Designing a minibinder against the pollen allergen Cor a 1

The target is the major pollen allergen Cor a 1 (isoforms 5, 6, 11 and 16): MGVFNYEVETPSVIPAARLFKSYVLDGDKLIPKVAPQAITSVENVEGNGGPGTIKNITFGEGSRYKYVKERVDEVDNTNFTYSYTVIEGDVLGDKLEKVCHELKIVAAPGGGSILKISSKFHAKGDHEINAEEMKGAKEMAEKLLRAVETYLLAHSAEYN

The starting design is a helical minibinder of 91 residues: MESPLKRALRALAEELDEAMEEEEGKDIRGELEILRKVLIAVEENAENPEEAEAIKRRLRSAFYEFLFGDEDPSDFMVKLLEILVEIIESD

Predicted structure:
């Protein structure tokens, strides 16, 4: 069957709408600004941000990977959902055909939010995908969230 | 006669110092919450936008080196305290 599921929830003190507007809708500009050693650039090689857009993401120095191409599958600013697929990049190596991600941000009791990511790792052939490979994606996503969160706390007038 | 910013940062530096003493062997989430309070205090109390931006960039850069580098949480908390003390004593 060759599909390996991974799910993670990460709480944030930032309200859901503000986090979606910054981290997702303006993430292509904001993330390289706040975390350039993790992600150097995000460029649209096709499309303008809606479904079908192809993005090239260049990783920073120190990463064992150089780049990914992602296809935007769905953007829902009403429900704060964003779906995208890693379709190319050295992160796929020889084991992965693609990785599908679904991101949703929900309001948390007490005023912040919870960022939920559900990922499906599609293996090539009979390959097994080990927990360390999936854990690394979780750790990077959390670091990026914390970088954006810190920026937003320092700039209370932005993304409201 | 201390400025509102320095007064706020002094209170937070004391809170940080206490948290560092209490958190031996513990999750550092309390200290990270203090960083959040510091950023809010700078936004709310700095006298001009240039001062606020300079301080926020410095704090963000230090957190950044911790987040993506090899520093352990206790080293970051010491660095945060040092930055606060420098600001408090600068004028």
């Amino acid at each position: 069957m060759g599909v390996f599921n991974y799910e993670v929830e990460t709480p944030s003190v930032i309200p859901a709408a503000r986090l979606f507007k910054s981290y997702v809708l303006d993430g292509d500009k904001l993330i390289p600004k706040v975390a350039p050693q993790a992600i150097t650039s995000v460029e649209n090689v096709e499309g303008n941000g809606g479904p079908g857009t192809i993005k090239n993401i260049t990783f920073g120095e120190g990463s064992r990977y150089k780049y990914v191409k992602e296809r935007v599958d769905e953007v829902d600013n009403t429900n704060f959902t964003y779906s995208y697929t890693v379709i190319e990049g050295d992160v796929l190596g020889d084991k992965l055909e693609k990785v599908c991600h679904e991101l949703k941000i929900v309001a948390a009791p007490g005023g912040g939010s919870i960022l939920k990511i559900s990922s499906k790792f599609h293996a090539k052939g009979d390959h097994e995908i080990n927990a360390e490979e999936m854990k690394g994606a979780k750790e990077m996503a959390e670091k990026l969230l914390r970088a954006v969160e810190t920026y937003l706390l320092a700039h209370s007038a932005e993304y409201n | 006669m201390e400025s509102p910013l320095k007064r706020a940062l002094r209170a937070l530096a004391e809170e940080l110092d206490e948290a560092m003493e209490e958190e031996e062997g513990k999750d550092i989430r309390g200290e990270l919450e203090i960083l959040r309070k510091v950023l809010i205090a700078v936004e709310e109390n700095a006298e001009n936008p240039e001062e606020a931006e300079a301080i926020k960039r410095r704090l963000r850069s230090a957190f950044y080196e911790f987040l993506f580098g090899d520093e352990d949480p206790s080293d970051f908390m010491v660095k945060l305290l040092e930055i606060l003390v420098e600001i408090i004593e600068s004028d």

The site centres on a helical stretch of the target from K138 to A154, where charged residues such as E142, K143 and R146 lie among A147, T150, Y151 and L153. H155 and S156 follow in a loop, and V13, V34, A35, Q37 and A38 border the stretch. The binder faces this surface with its second and third helices.

Nothing here is measured in an experiment: all structures and binding effects are computational predictions. Each variant is made from, and compared with, the best design so far, called the template.

1. In the binder's third helix, L67 lies against the target's R146 and A147 and makes a backbone hydrogen bond to K143. Its neighbour F68 rests on the target's A35, A38, K143 and A147. True or false: L67F/F68W weakens predicted binding. True, it becomes weaker, and the starting design remains the template. The variant cannot be placed reliably on the target, so its contacts are unknown. The larger rings may overfill this space, but either substitution could be responsible.

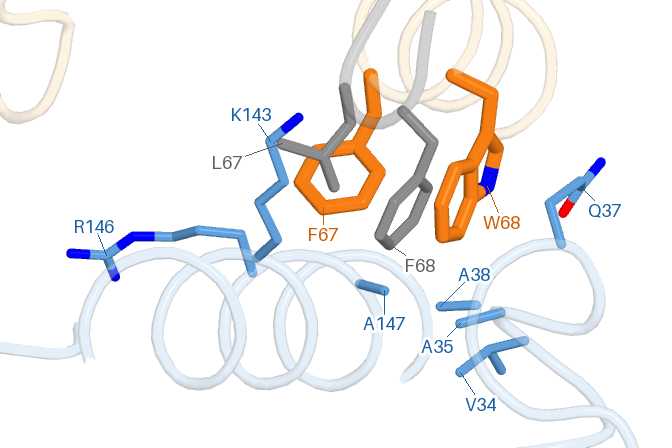
L67F/F68W near the target's A35, A38, K143, R146 and A147, with old side chains in gray, new ones in orange and target residues in blue. Here and below, any dashes link polar atoms that lie close in one sampled model; the text counts only contacts that most of the models share.

2. Does L67V alone, which shortens the binder side chain lying against the target's R146 and A147, improve predicted recognition? No, recognition worsens, and the template keeps L67. Again the model finds no dependable binding arrangement. Valine has less reach than leucine and, being branched close to the backbone, suits a helix less well. With the previous variant, this suggests that leucine's particular shape fits here.

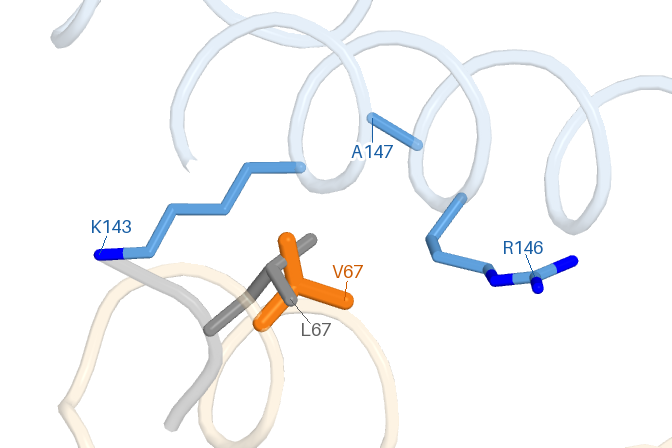
L67V beside the target's K143, R146 and A147.

3. L32 and L35, in the binder's second helix, make no lasting contact with the target. Following L32F/L35V, how does the binder compare with the template? It is predicted to bind far better and becomes the new template. F32 reaches the target's V13, R146, E149 and L153, while V35 only grazes T150. The binder's I28 also settles against E142, K143 and R146, although binder L39 loses target A154, R60 loses Y151 and Y64 loses A35. The ring plausibly covers surface that leucine leaves open, including the nonpolar stems of charged side chains, but this variant cannot divide the credit between the substitutions.

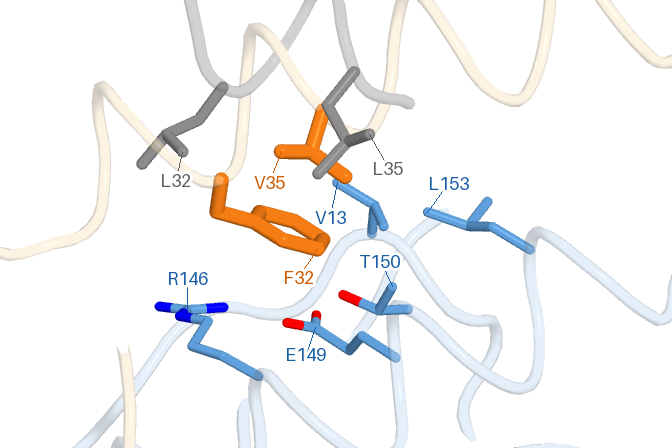
L32F/L35V with the target's V13, R146, E149, T150 and L153.

4. The binder's I28 now leans on the target's E142, K143 and R146. Is trimming it with I28V a good idea or a bad one? Neither, really. Predicted binding holds steady, and the template keeps I28. Valine only brushes E142 and R146, so the closer fit of isoleucine appears to contribute little.

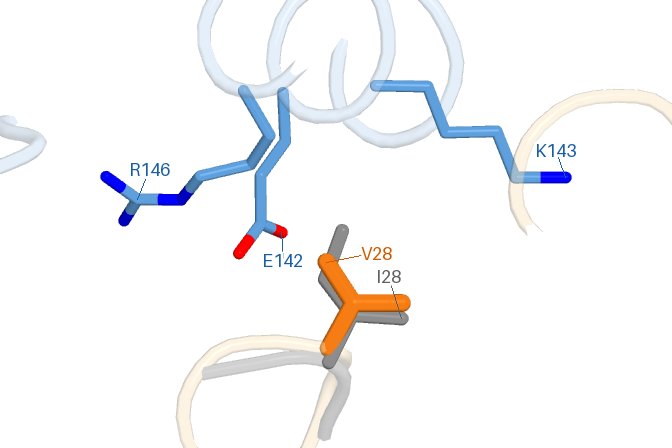
I28V next to the target's E142, K143 and R146.

5. R36, in the binder's second helix, lies across the target's hydrophobic V13 and L153. Is the R36K variant a stronger binder? Yes, it is predicted to be stronger, and K36 enters the template. Lysine touches the same residues and carries the same charge, so the contacts do not explain the gain. Its slimmer tip may be easier to accommodate beside this patch.

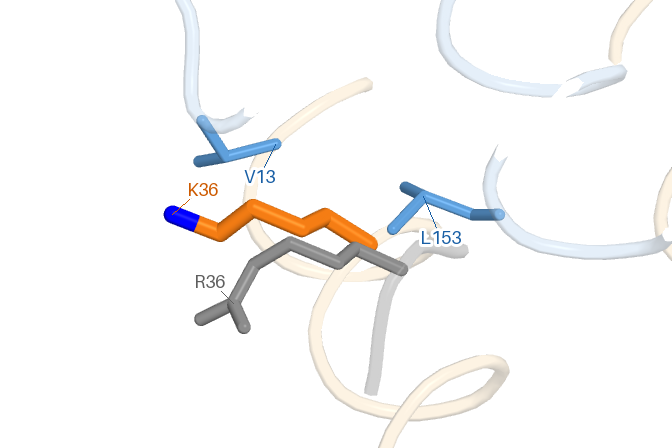
R36K against the target's V13 and L153.

6. V78 sits in the binder's fourth helix, away from the interface. True or false: V78K makes the binder weaker in the model. False; its binding barely shifts, and V78 stays. Lysine makes no sustained contact with the target either, which probably explains why the added charge matters so little.

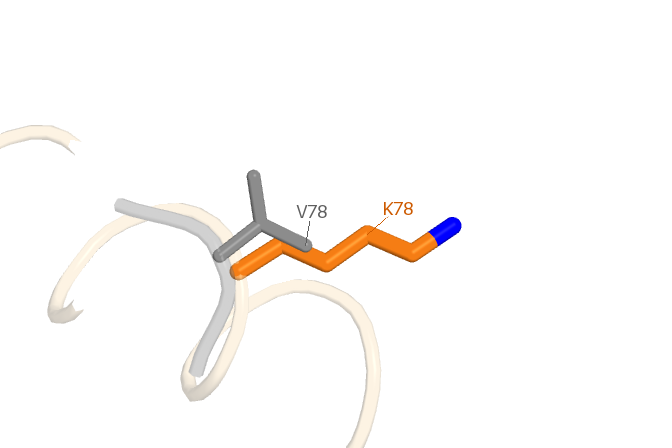
V78K, with no target residue close enough to be drawn.

7. In the current template, R60 of the binder's third helix presses against the target's T150, A154 and H155. Does R60A confer improved recognition? Yes, predicted recognition improves greatly, and this variant becomes the template. Alanine only skims T150 and A154. The binder's Y64 shifts its hydrogen bond from the backbone of target A147 to that of Y151, while binder K56 loses its hydrogen bond to the A154 backbone and I28 slips off E142. A likely reading is that arginine crowds the target helix and alanine lets the surfaces settle together. A residue can touch the target extensively and still be a hindrance.

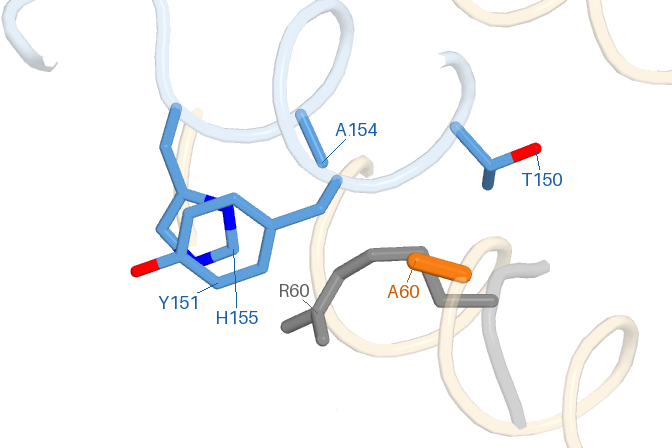
R60A facing the target's T150, Y151, A154 and H155.

8. A60I puts a larger hydrophobic side chain where the binder's alanine just reaches the target's T150 and A154. How does this variant compare with the template? It is predicted to bind worse, so A60 is retained. Isoleucine makes fuller contact with both residues, but the binder's Y64 returns its hydrogen bond from Y151 to the A147 backbone, and binder E43 loses its bond to target S156. The binder's R29 also comes near the target's similarly charged R146. Since both arginine and isoleucine fare worse than alanine, bulk seems to be the problem at position 60.

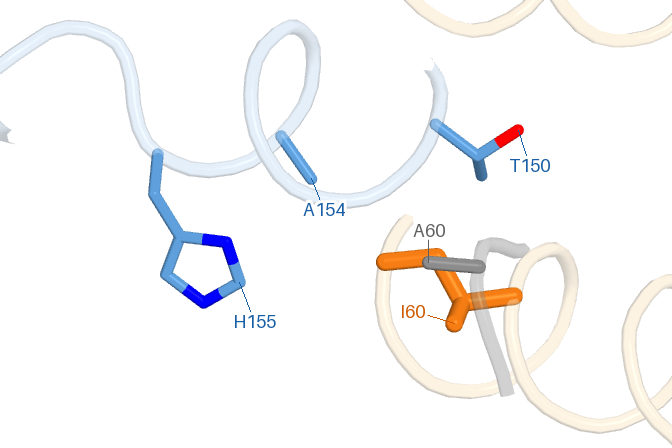
A60I facing the target's T150, A154 and H155.

9. G69, in the loop after the binder's third helix, has no regular partner on the target. So, G69N: good idea or bad idea? Neither, as computed binding stays about level, and the template keeps glycine. Asparagine does form a hydrogen bond to the target's Q37. Such a bond at the edge of an interface may do little more than replace bonds to water.

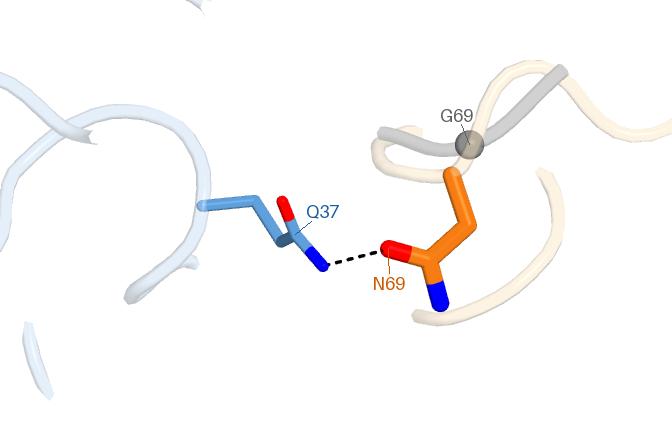
G69N near the target's Q37.

10. M77, in the binder's fourth helix, does not engage the target. Is the M77L variant a stronger binder? No, it is expected to bind about as well, and M77 stays. Leucine also remains clear of the target, although the binder's I28 regains contact with target E142. A conservative hydrophobic exchange outside the interface apparently changes little.

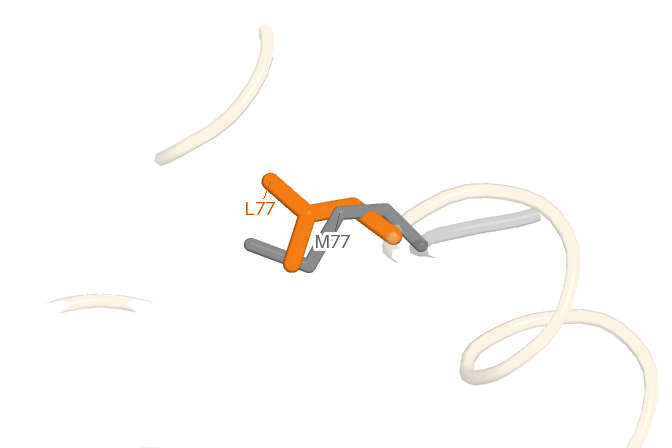
M77L, with no target residue near enough to appear.

11. In the binder's third helix, E53 lightly touches the target's A154, and K56 rests against the same residue. True or false: E53L/K56L gives a weaker binder. True, it is predicted to be far weaker, and both charged residues are kept. No trustworthy complex emerges. The end of the target helix, next to the polar H155 and S156, may suit water-friendly side chains better than leucines, though the effects of the two substitutions cannot be separated.

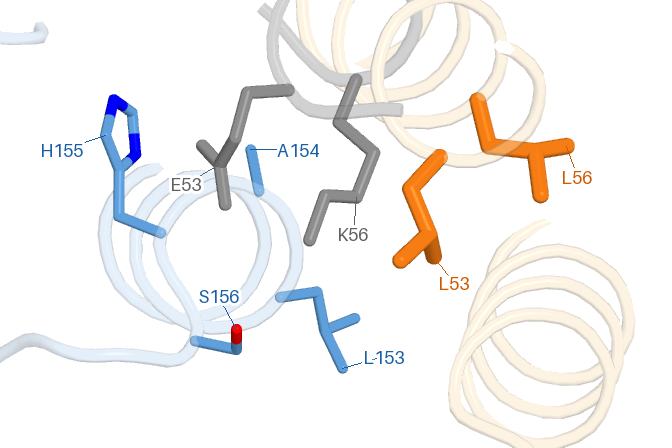
E53L/K56L laid onto the template's pose, near the target's L153, A154, H155 and S156.

12. The binder's F68 nestles among the target's A35, Q37, A38, K143, L144 and A147. Does F68D improve recognition in the model? No, recognition worsens sharply, and F68 remains. The variant has no convincing placement on the target. Aspartate could in principle pair with K143, but it removes the ring and brings a charge into a largely nonpolar pocket, which is probably costly on both counts.

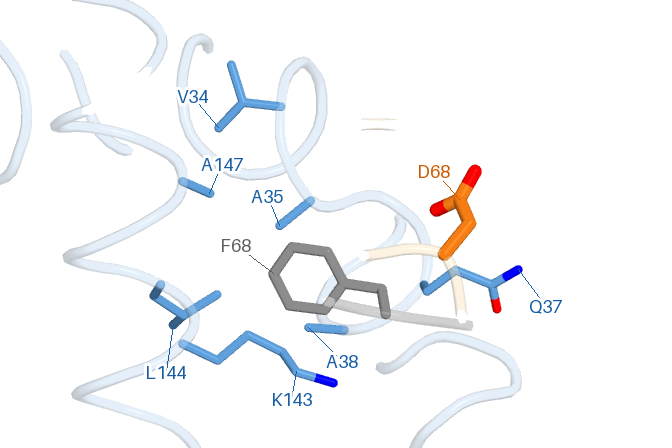
F68D among the target's V34, A35, Q37, A38, K143, L144 and A147.

13. K56V changes only the binder lysine that rests against the target's A154. Following this substitution, how does the binder compare with the template? It is predicted to bind far worse, so K56 is kept. Valine still contacts A154, and the binder's I28 picks up target E142, so the contacts do not account for the drop. Lysine's length or charge may matter, which would also fit the result with E53L/K56L.

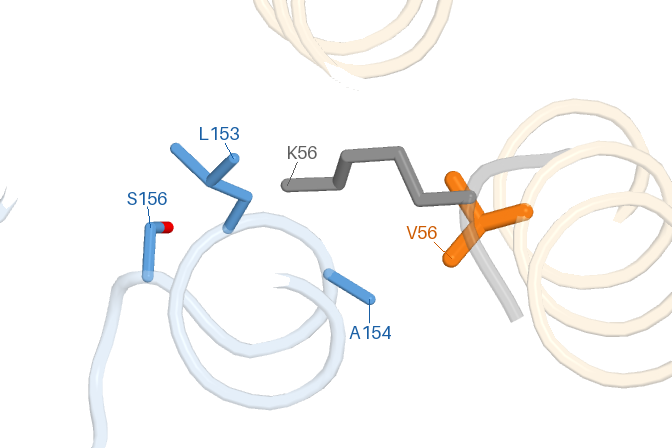
K56V beside the target's L153, A154 and S156.

14. The binder's K36 lies over the target's V13 and L153, while binder R57 just brushes target H155. Is reversing both charges with K36E/R57E a good idea or a bad one? Neither; predicted binding holds steady, and the template is unchanged. E36 keeps the same partners, and E57 hydrogen-bonds to H155. Elsewhere in the binder, I28 gains target E142, F32 gains L153, and R29 approaches the positive R146. Position 36 may rely more on its nonpolar stem than on its charge, although opposing effects could be cancelling.

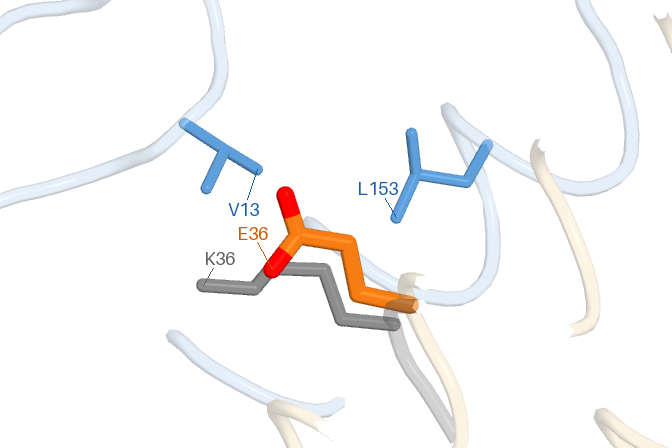
K36E, one of this variant's two substitutions, with the target's V13 and L153.

15. The binder's F32 now lies against the target's R146 and E149, and F32L restores the original leucine while leaving V35 in place. Is this variant a stronger binder? No, it is predicted to be much weaker, and F32 stays. Leucine keeps R146 but loses E149. The binder's L39 also loses target T150, F63 loses R146, and K36 ends up near the like charge of R146. This isolates the value of phenylalanine, whose broad ring seems to help seat its neighbours too. The separate contribution of V35 remains unknown.

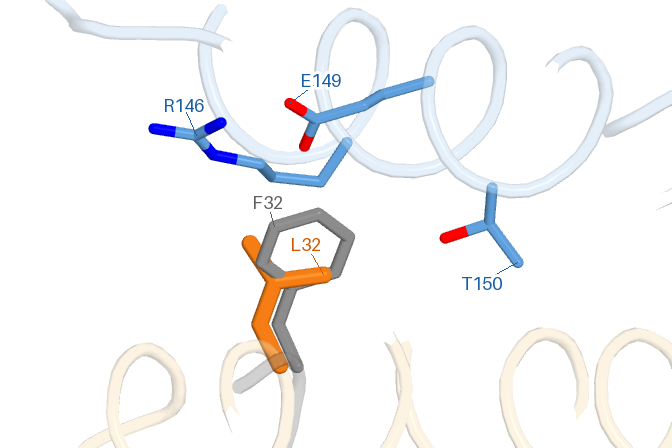
F32L with the target's R146, E149 and T150.

16. The binder's I28 touches the target's K143, and binder E53 grazes target A154 at the other end of the site. True or false: I28W/E53F weakens predicted binding. True, and by a wide margin, so neither substitution is adopted. The model cannot settle on a bound arrangement. Tryptophan may be too bulky beside K143, or phenylalanine may be unsuitable at a polar edge, and this pairing cannot tell us which.

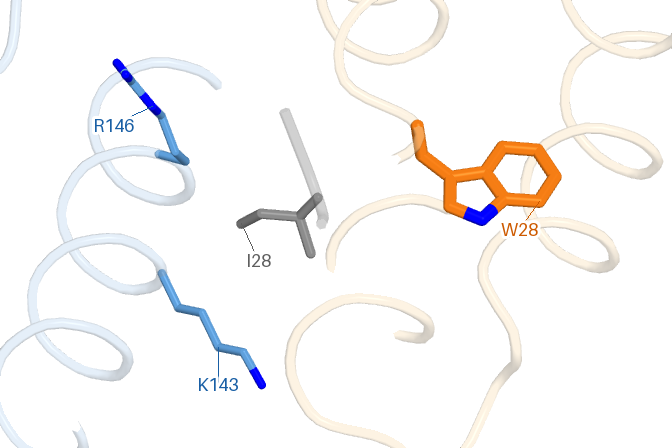
I28W, one of this variant's two substitutions, laid onto the template's pose near the target's K143 and R146.

The best design overall carries L32F/L35V/R36K/R60A. It is predicted to bind far better than the starting design, and its interface is modelled with confidence.

Its sequence is: MESPLKRALRALAEELDEAMEEEEGKDIRGEFEIVKKVLIAVEENAENPEEAEAIKRRLASAFYEFLFGDEDPSDFMVKLLEILVEIIESD

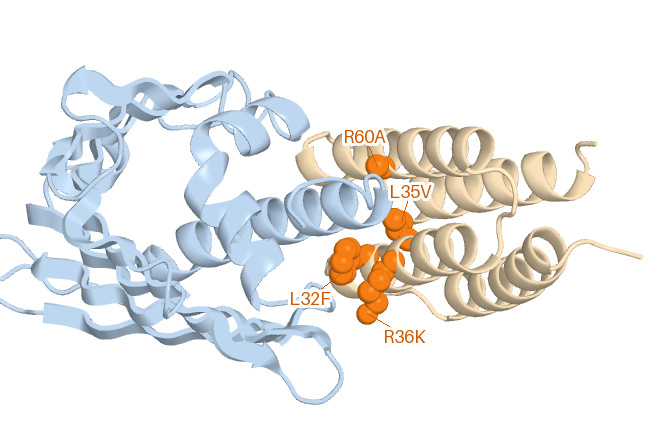
The whole final complex, with the target in pale blue, the binder in pale orange and the side chains that differ from the start as orange spheres.

For this target, the predictions favor a well-fitted hydrophobic face along the helix from K143 to A154. On the binder's second helix, that means an aromatic ring at 32 against the target's R146 and E149, and lysine in preference to arginine at 36 over V13 and L153. On the third helix, it means leucine at 67 against R146 and A147, phenylalanine at 68 in the pocket by A35, A38 and L144, and lysine at 56 beside A154. Position 60 does best with a small side chain, which accompanies the hydrogen bond from binder Y64 to the target's Y151 backbone. The binder's L39, F63 and Y64 cover target T150, while R29 forms a salt bridge with E142 and E43 hydrogen-bonds to S156, though none of these binder residues is tested by substitution.

The predictions argue against bulk at 60, a negative charge at 68, valine at 56 or 67, and a return to leucine at 32. They also disfavor enlarging 67 and 68 together, and the paired hydrophobic substitutions at 53 and 56 or at 28 and 53. The changes tried at 69, 77 and 78 make little computed difference. Across the site, the fit of a side chain appears to matter more than how much of the target it touches.